# A minibinder against an Alteromonadales DUF4178 protein

The binder covered a surface of the DUF4178 domain-containing protein from Alteromonadales made of an exposed strand edge, a neighbouring patch of aromatic and aliphatic side chains, and a rim of polar loops. The 70-residue starting design paired its last strand with that edge and laid its helix across the patch.

Target sequence: MIHRPHGWVILKFTNEDDVFFKIFGSWRGGYLDGDSWRFSSGSNEPPVLSDCGRYWIWHQESGSCYHLPVKGEDGYSHYTAQILGSILIQSGVNGVFIERVKLSAILE

Starting binder: RDAHGRVVERGRDASGLWSYDRFESGSLSRVAPYPRDDSPEERRALSAMLSLAIRVAARPDAEVSVRVVQ

Here is the predicted structure of the unmutated complex.
């Protein structure tokens, strides 16, 4: 399954001794559709830039694959921005620490 | 394994505003209305939904998917 979000943010999850990264993907709603968002299953492997350079290819633990527009990093709709902010406020509440990170910080 | 497996639980959260499917894999899929800030019921439902989504996502192999309907 390939997911192509309109915007995306990388979240670093810390769960006791485990550290892993998940994609927060955002899709804007249209005339007939509502907005949507997704936490990916996660990966500790870096993405690979596509041949055209316009998107990152990122395979996930579930076997799903994300095609992340390079220009879509830190992009979201008004609705999904509220969701993301609420997620970050809950960091540490459920025994898991969540922080927003840049993809560039993962690639170093 | 993008497959979530069979649905093992289907229902609504405590508020009745959010419906969900939980899968054998532990992954979560939800269908929900757009939240509104001025309703205490909607604020509680959003908080509960996000708390569940975060608990599911705390597993490195689990996915969460939320689609909003109008």
């Amino acid at each position: 399954m390939i997911h192509r979000p309109h915007g995306w943010v990388i979240l670093k999850f810390t769960n006791e001794d485990d550290v892993f990264f998940k994609i927060f993907g955002s899709w804007r709603g249209g005339y007939l559709d509502g907005d949507s968002w997704r936490f990916s299953s996660g990966s500790n492997e870096p993405p690979v830039l596509s041949d055209c350079g316009r998107y990152w290819i990122w395979h996930q633990e579930s076997g799903s694959c994300y095609h992340l527009p390079v220009k879509g990093e830190d992009g979201y709709s008004h609705y999904t921005a509220q969701i993301l902010g609420s997620i970050l406020i809950q960091s540490g509440v459920n025994g898991v620490f969540i922080e927003r990170v840049k993809l560039s910080a993962i690639l170093e | 394994r993008d497959a979530h497996g069979r649905v093992v639980e289907r229902g609504r959260d405590a508020s009745g505003l959010w419906s969900y499917d939980r899968f054998e894999s532990g992954s979560l899929s939800r269908v929900a209305p757009y939240p509104r800030d001025d309703s205490p019921e909607e604020r509680r439902a959003l908080s509960a939904m996000l708390s569940l989504a975060i608990r599911v996502a705390a597993r490195p192999d689990a996915e969460v998917s939320v689609r909003v309907v109008q």

All structures and binding outcomes described here were computed, and none was measured at the bench. Each variant was built on and compared with the working design, meaning the best one up to that point.

## Val64Ile

Binder Val64, in the last strand, rested against target Trp37 and Phe39 and paired with the Phe39 backbone. With isoleucine there, the design was expected to be a weaker binder. It could not be placed reliably on the target, perhaps because the extra carbon fitted poorly beside the paired strands.

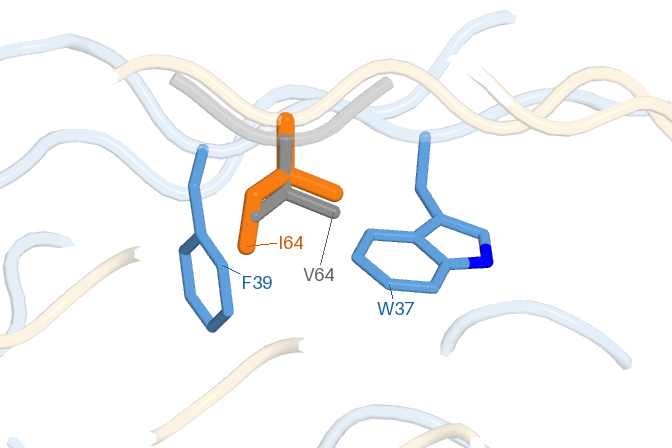
Val64Ile beside target Trp37 and Phe39, with the old side chain gray, the new one orange and target residues blue. In every panel, a dashed line is a polar contact in that particular model; a bond that most other predictions lack is treated as absent in the text.

## Arg1Tyr + Tyr34Ser + Leu50Trp

Binder Arg1 had no steady partner. Tyr34 lay against target Gly34, Asp35 and Tyr79, hydrogen bonding to Asp35, while Leu50 met target Trp37 and Ser86. The variant was expected to be a much weaker binder, and its position was uncertain. Losing the tyrosine ring or crowding the helix face could each have contributed.

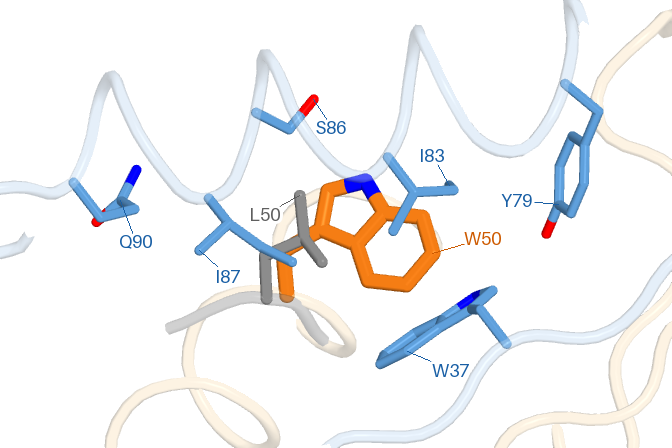
Leu50Trp among target Trp37, Tyr79, Ile83, Ser86, Ile87 and Gln90.

## Arg1Phe + Tyr34Glu + Leu50Pro

These swaps again replaced the binder's free Arg1, Tyr34 beside target Asp35, and Leu50 on target Trp37. A much weaker binder was predicted, with no dependable docking. Proline tends to break helices and glutamate could repel Asp35, but their effects were not separated here.

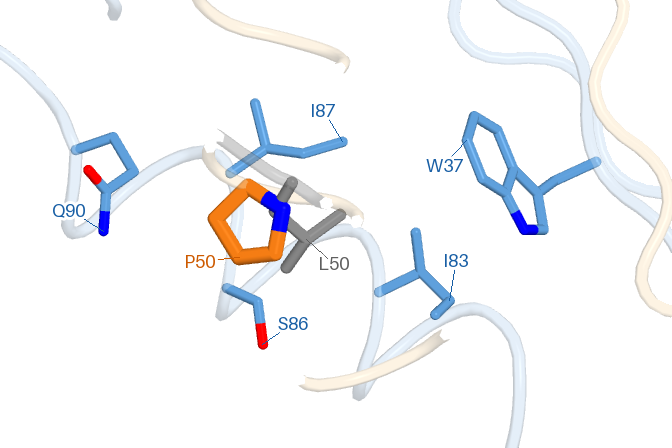
Leu50Pro with target Trp37, Ile83, Ser86, Ile87 and Gln90.

## Arg55Met

Arg55, on the binder's helix, leaned on target Asn94. Methionine left the expected binding about the same and was not kept. It only grazed Asn94, while binder Ile54 gained contact with target Val96, so a positive charge seemed dispensable here.

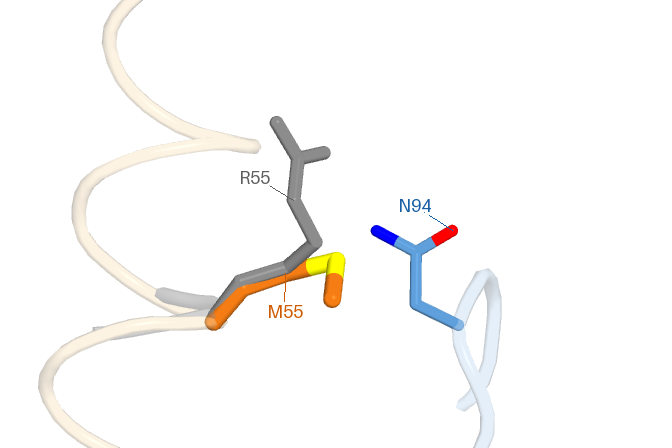
Arg55Met next to target Asn94.

## Ala57Asp

Near the helix end, binder Ala57 sat against target Phe13, Lys22 and Phe39, its backbone hydrogen bonding to Lys22. Aspartate was expected to make a much weaker binder. No trustworthy complex emerged, plausibly because burying a charge between aromatic rings is costly, even with a lysine nearby.

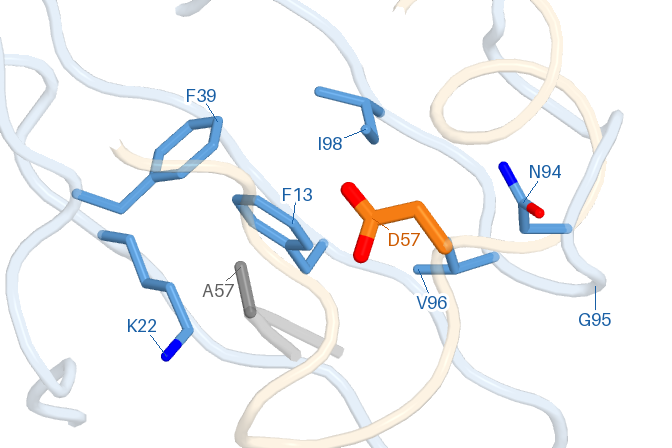
Ala57Asp, overlaid on the working design's pose, with target Phe13, Lys22, Phe39, Val96 and Ile98.

## Glu63Arg + Val64Arg

Binder Glu63 formed a salt bridge with target Arg38 and contacted target Ser40, Ser41, Ser62 and Ser64. Binder Val64 lay on target Trp37 and Phe39. The prediction was a much weaker binder without a settled position. One arginine probably faced a like charge and the other a hydrophobic surface.

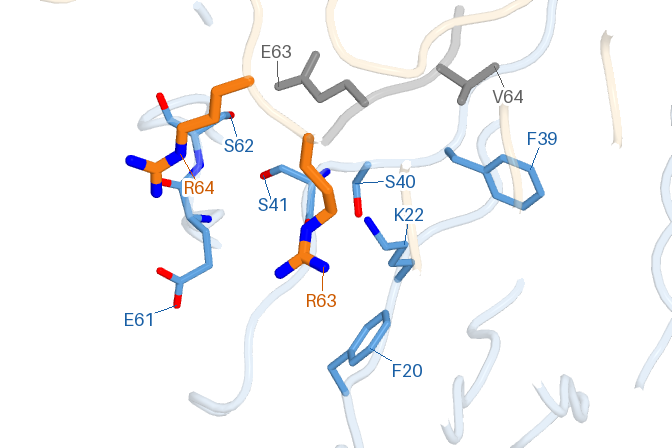
Glu63Arg + Val64Arg, overlaid on the working design's pose, near target Phe39, Ser40, Ser41 and Ser62.

## His4Arg + Glu63Asp

Binder His4 only brushed target Arg38, the salt-bridge partner of binder Glu63. This variant was expected to be a stronger binder and became the working design. Asp63 kept the bridge and its contacts with target Ser40 and Ser41, but let go of target Ser62 and Ser64. Arg4 brought a like charge near Arg38, and binder Ser65 lost its hydrogen bond to that residue. These contacts did not explain the gain.

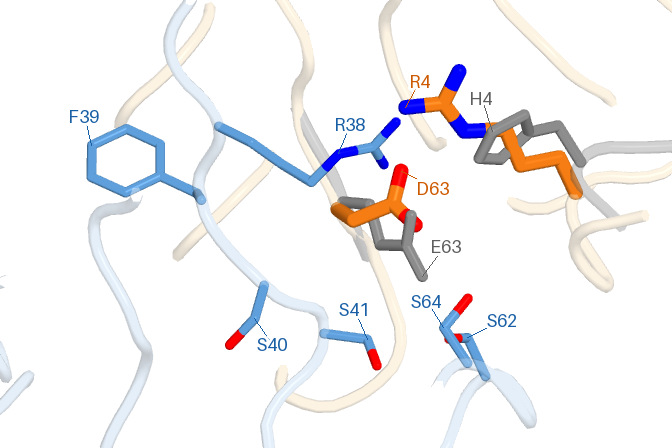
His4Arg + Glu63Asp around target Arg38, Ser40, Ser41, Ser62 and Ser64.

## Ser47Ala + Arg59Lys

Binder Ser47 and Arg59 made backbone hydrogen bonds to target Gln90 and Lys22, respectively. Together the swaps were expected to give a much weaker binder, with no reliable placement. The cause was unclear, since neither bond directly required the old side chain.

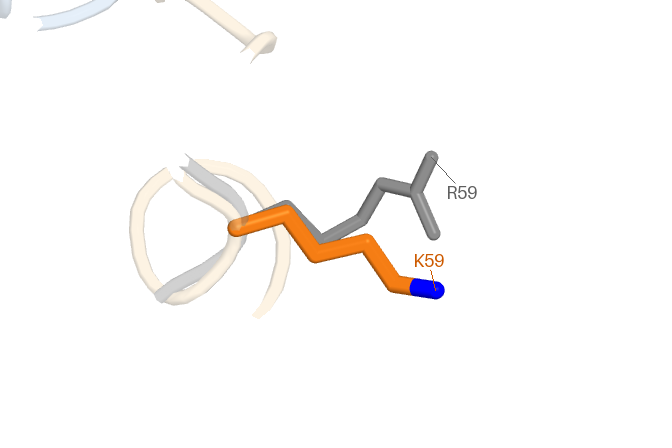
Arg59Lys, with no target residue close enough to draw.

## Ser65Lys

In the working design, strand residue Ser65 rested on target Arg38. The lysine variant was expected to be a much weaker binder and could not be docked with confidence. Repulsion from Arg38 was a likely reason.

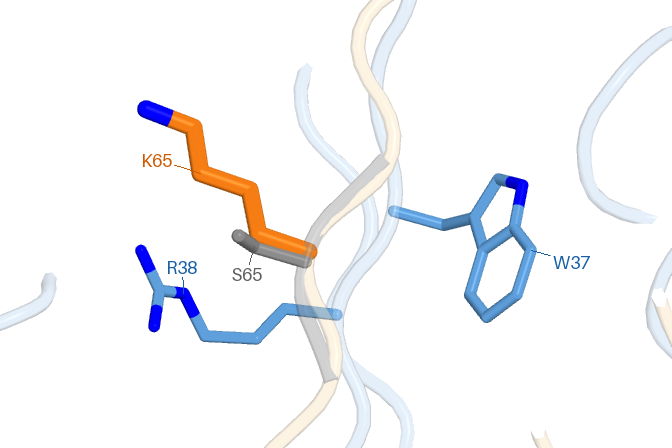
Ser65Lys beside target Trp37 and Arg38.

## Val68Arg

Binder Val68 paired with the backbone of target Gly34 and Asp35 and lay against Asp35 and Tyr79. A weaker binder was predicted. Arginine preserved the pairing and touched target Gly34 and Tyr79, but binder Tyr34 lost its hold on Asp35, suggesting that the long side chain disturbed its neighbour.

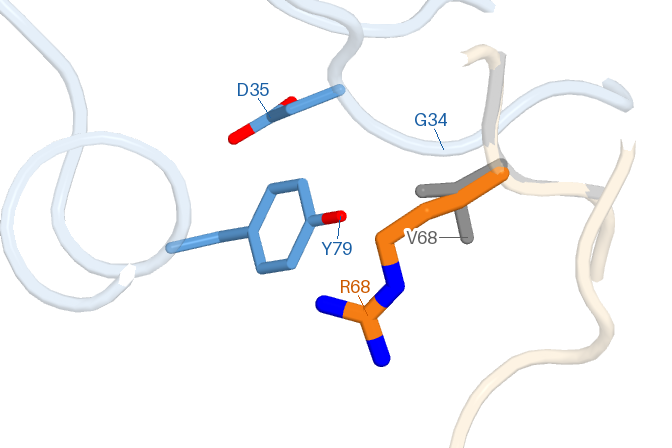
Val68Arg with target Gly34, Asp35 and Tyr79.

## Tyr34Glu

Binder Tyr34 reached from a loop to target Gly34 and Tyr79 and hydrogen bonded to both the backbone and side chain of target Asp35. This swap alone was expected to make a much weaker binder, and the pose became uncertain. Glutamate probably sacrificed the ring's packing while setting one acid beside another.

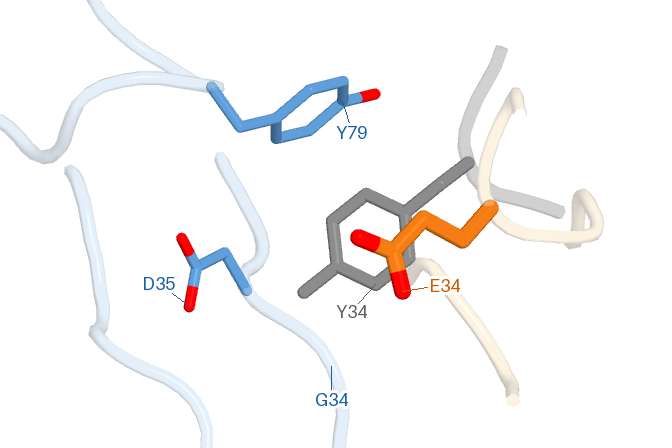
Tyr34Glu facing target Gly34, Asp35 and Tyr79.

## Arg59Ala + Pro60Arg + Asp61Gly

In the loop after the binder's helix, Arg59 bonded through its backbone to target Lys22, Pro60 lay on target Phe20, and Asp61 skimmed target Ser41. The variant was expected to be a stronger binder, and all three swaps were carried forward.

Ala59 kept the Lys22 bond. Arg60 still covered Phe20, and added salt bridges to target Asp18 and Glu61 and a hydrogen bond to the target Val19 backbone. Gly61 bonded backbone to backbone with Ser41, while binder Leu50 and Ile54 picked up target Ile87 and Val96, respectively. Arginine plausibly suited this acidic rim, with glycine letting the loop adjust, though no swap was tested alone.

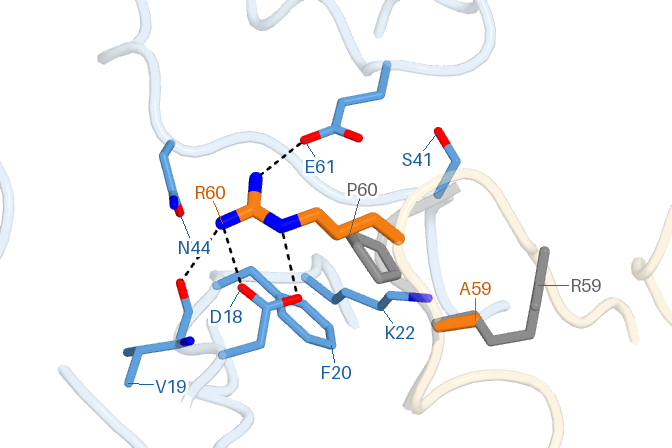
Arg59Ala + Pro60Arg near target Asp18, Val19, Phe20, Lys22 and Glu61.

## Ala53Phe + Arg60Tyr + Ser65Trp

Binder Ala53 scarcely reached target Trp37 and Phe39, Arg60 bridged target Asp18 and Glu61, and Ser65 now hydrogen bonded to target Arg38. The expected result was a much weaker binder. Phe53 met Trp37, Trp65 met Arg38, and Tyr60 touched target Phe20, Gly42, Ser43 and Glu61. This packing apparently could not offset the lost salt bridges and the loss of binder Tyr34's bonds to target Asp35.

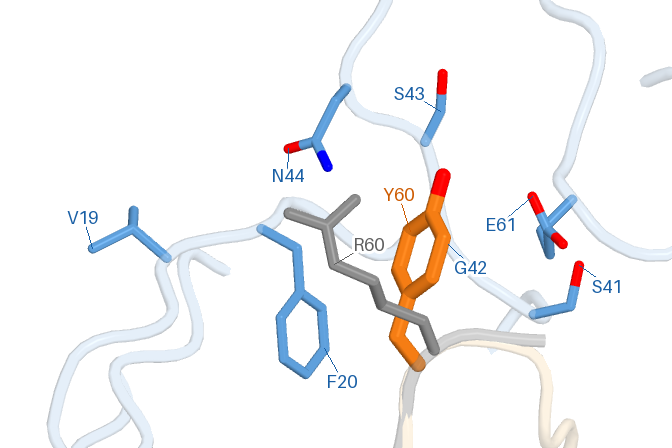
Arg60Tyr with target Phe20, Gly42, Ser43 and Glu61.

## Tyr34Glu + Ser65Tyr

Binder Tyr34 held target Gly34, Asp35 and Tyr79, and Ser65 bonded to target Arg38. This pair was expected to yield a weaker binder. Tyr65 lay against target Ser36 and Arg38, but Glu34 found no lasting partner, and binder Arg60 lost its bond to target Val19. Given its earlier result alone, Tyr34Glu was the likelier cause.

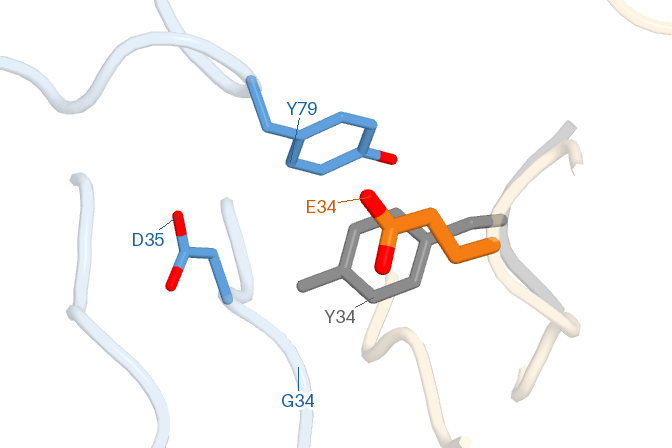
Tyr34Glu beside target Gly34, Asp35 and Tyr79.

## Arg55Leu

Binder Arg55 still leaned on target Asn94. With leucine, a weaker binder was expected. The Asn94 contact survived, although binder Arg67 left target Ser36 and binder Arg4 came near target Arg38 again. Since methionine had been tolerated in the starting design, lost charge alone seemed a poor explanation.

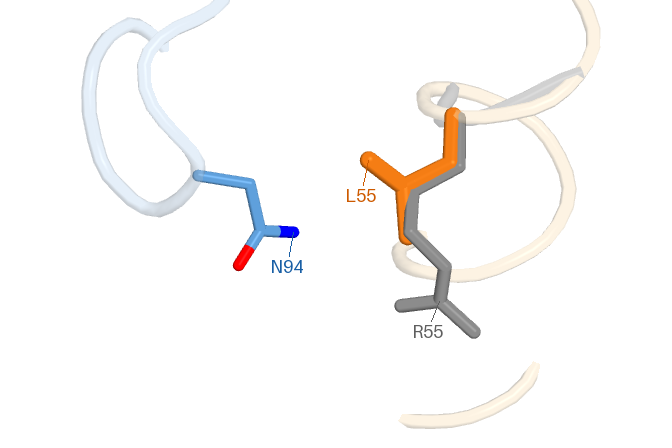
Arg55Leu next to target Asn94.

## Ala57Glu + Arg60Val

Binder Ala57 nestled against target Phe13 and Phe39, while Arg60 spanned target Asp18, Phe20 and Glu61. The variant was expected to be a much weaker binder and had no convincing pose. Glutamate probably suited the aromatic site as poorly as aspartate had, and valine could form no salt bridges.

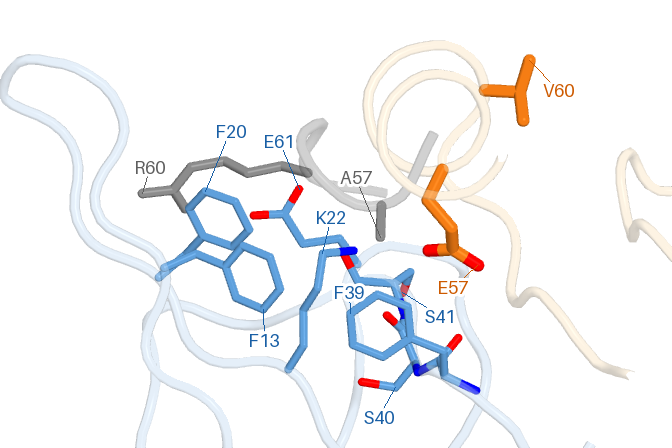
Ala57Glu + Arg60Val among target Phe13, Phe20, Lys22, Phe39 and Glu61.

## Arg30Ile

Arg30, in the binder's third strand, made no steady contact with the target. The isoleucine variant was expected to be a much stronger binder and became the working design. Ile30 had no steady contact either, and binder Met49, Leu50 and Ile54 lost touch with target Trp37, Ile87 and Val96, respectively. The contacts therefore did not explain the gain. Isoleucine favors strands and may have stabilized the binder's own fold.

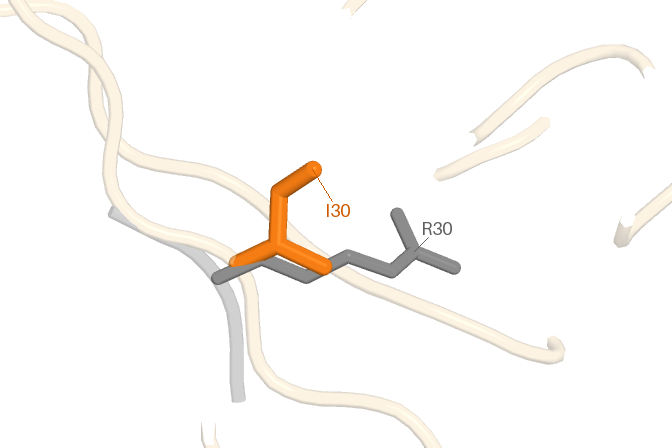
Arg30Ile, with no target residue near enough to draw.

## Tyr34Arg + Ala58Trp + Val64Tyr

Binder Tyr34 bonded to target Asp35, Ala58 contacted target Asn15 and Val96, and Val64 paired with target Phe39. A much weaker binder was predicted. Trp58 spread onto target Phe13, Thr14 and Phe20, and Tyr64 kept the pairing and added target Trp37, but Arg34 merely grazed target Gly34. The binder's helix also lost contacts with target Ser86, Gln90 and Asn94, suggesting that the added bulk shifted it.

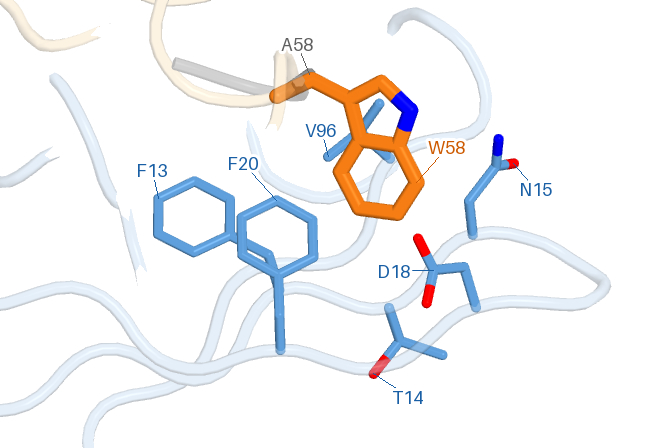
Ala58Trp with target Phe13, Thr14, Asn15, Phe20 and Val96.

## Ala57Leu + Ala59Asn + Asp63Glu

Binder Ala57 touched target Phe13 and Phe39, Ala59 bonded to target Lys22, and Asp63 bridged to target Arg38. The combination was expected to be a weaker binder. Those contacts persisted and Glu63 bonded to target Ser62, but the helix lost hydrogen bonds to target Gln90 and Asn94. Leucine may have wedged the helix outward, though its effect was not isolated.

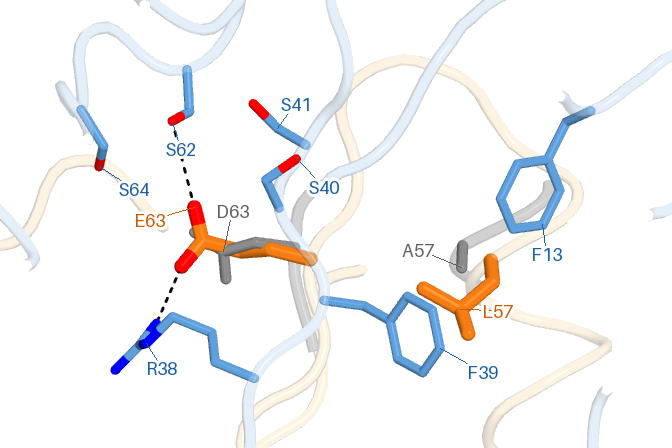
Ala57Leu + Asp63Glu near target Phe13, Arg38, Phe39 and Ser62.

## His4Arg + Arg30Ile + Arg59Ala + Pro60Arg + Asp61Gly + Glu63Asp

The best design overall carried these six swaps. It had a confidently modelled interface and was expected to be a much stronger binder than the starting design.

Final binder: RDARGRVVERGRDASGLWSYDRFESGSLSIVAPYPRDDSPEERRALSAMLSLAIRVAAARGADVSVRVVQ

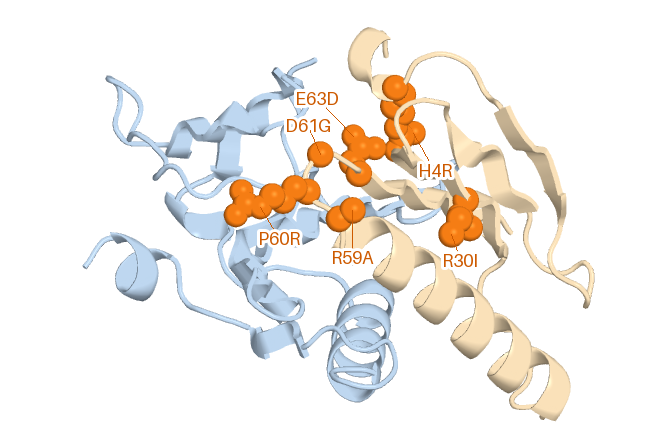
The final complex, with the target pale blue, the binder pale orange and side chains that differ from the start as orange spheres.

The predictions favored a binder strand whose Val64, Val66 and Val68 paired with target Phe39, Trp37 and Asp35, together with a helix that set Leu50 on target Trp37 and Ile54 against target Ile87 and Ile98. They also favored tyrosine at binder position 34 for packing and hydrogen bonding, a small alanine at 57 against the aromatic rings, and an acid at 63 facing target Arg38. The preferred loop presented Arg60 to target Asp18 and Glu61, flanked by alanine and glycine, although that benefit was shown only for the group. Away from the interface, isoleucine at binder position 30 gave the largest predicted step.

The predictions disfavored replacing binder Tyr34, putting an acid at 57, adding positive charge at 65 or 68, and even enlarging Val64 to isoleucine. Every combination that introduced large aromatic residues at the interface was also expected to bind more weakly, including those that made new contacts.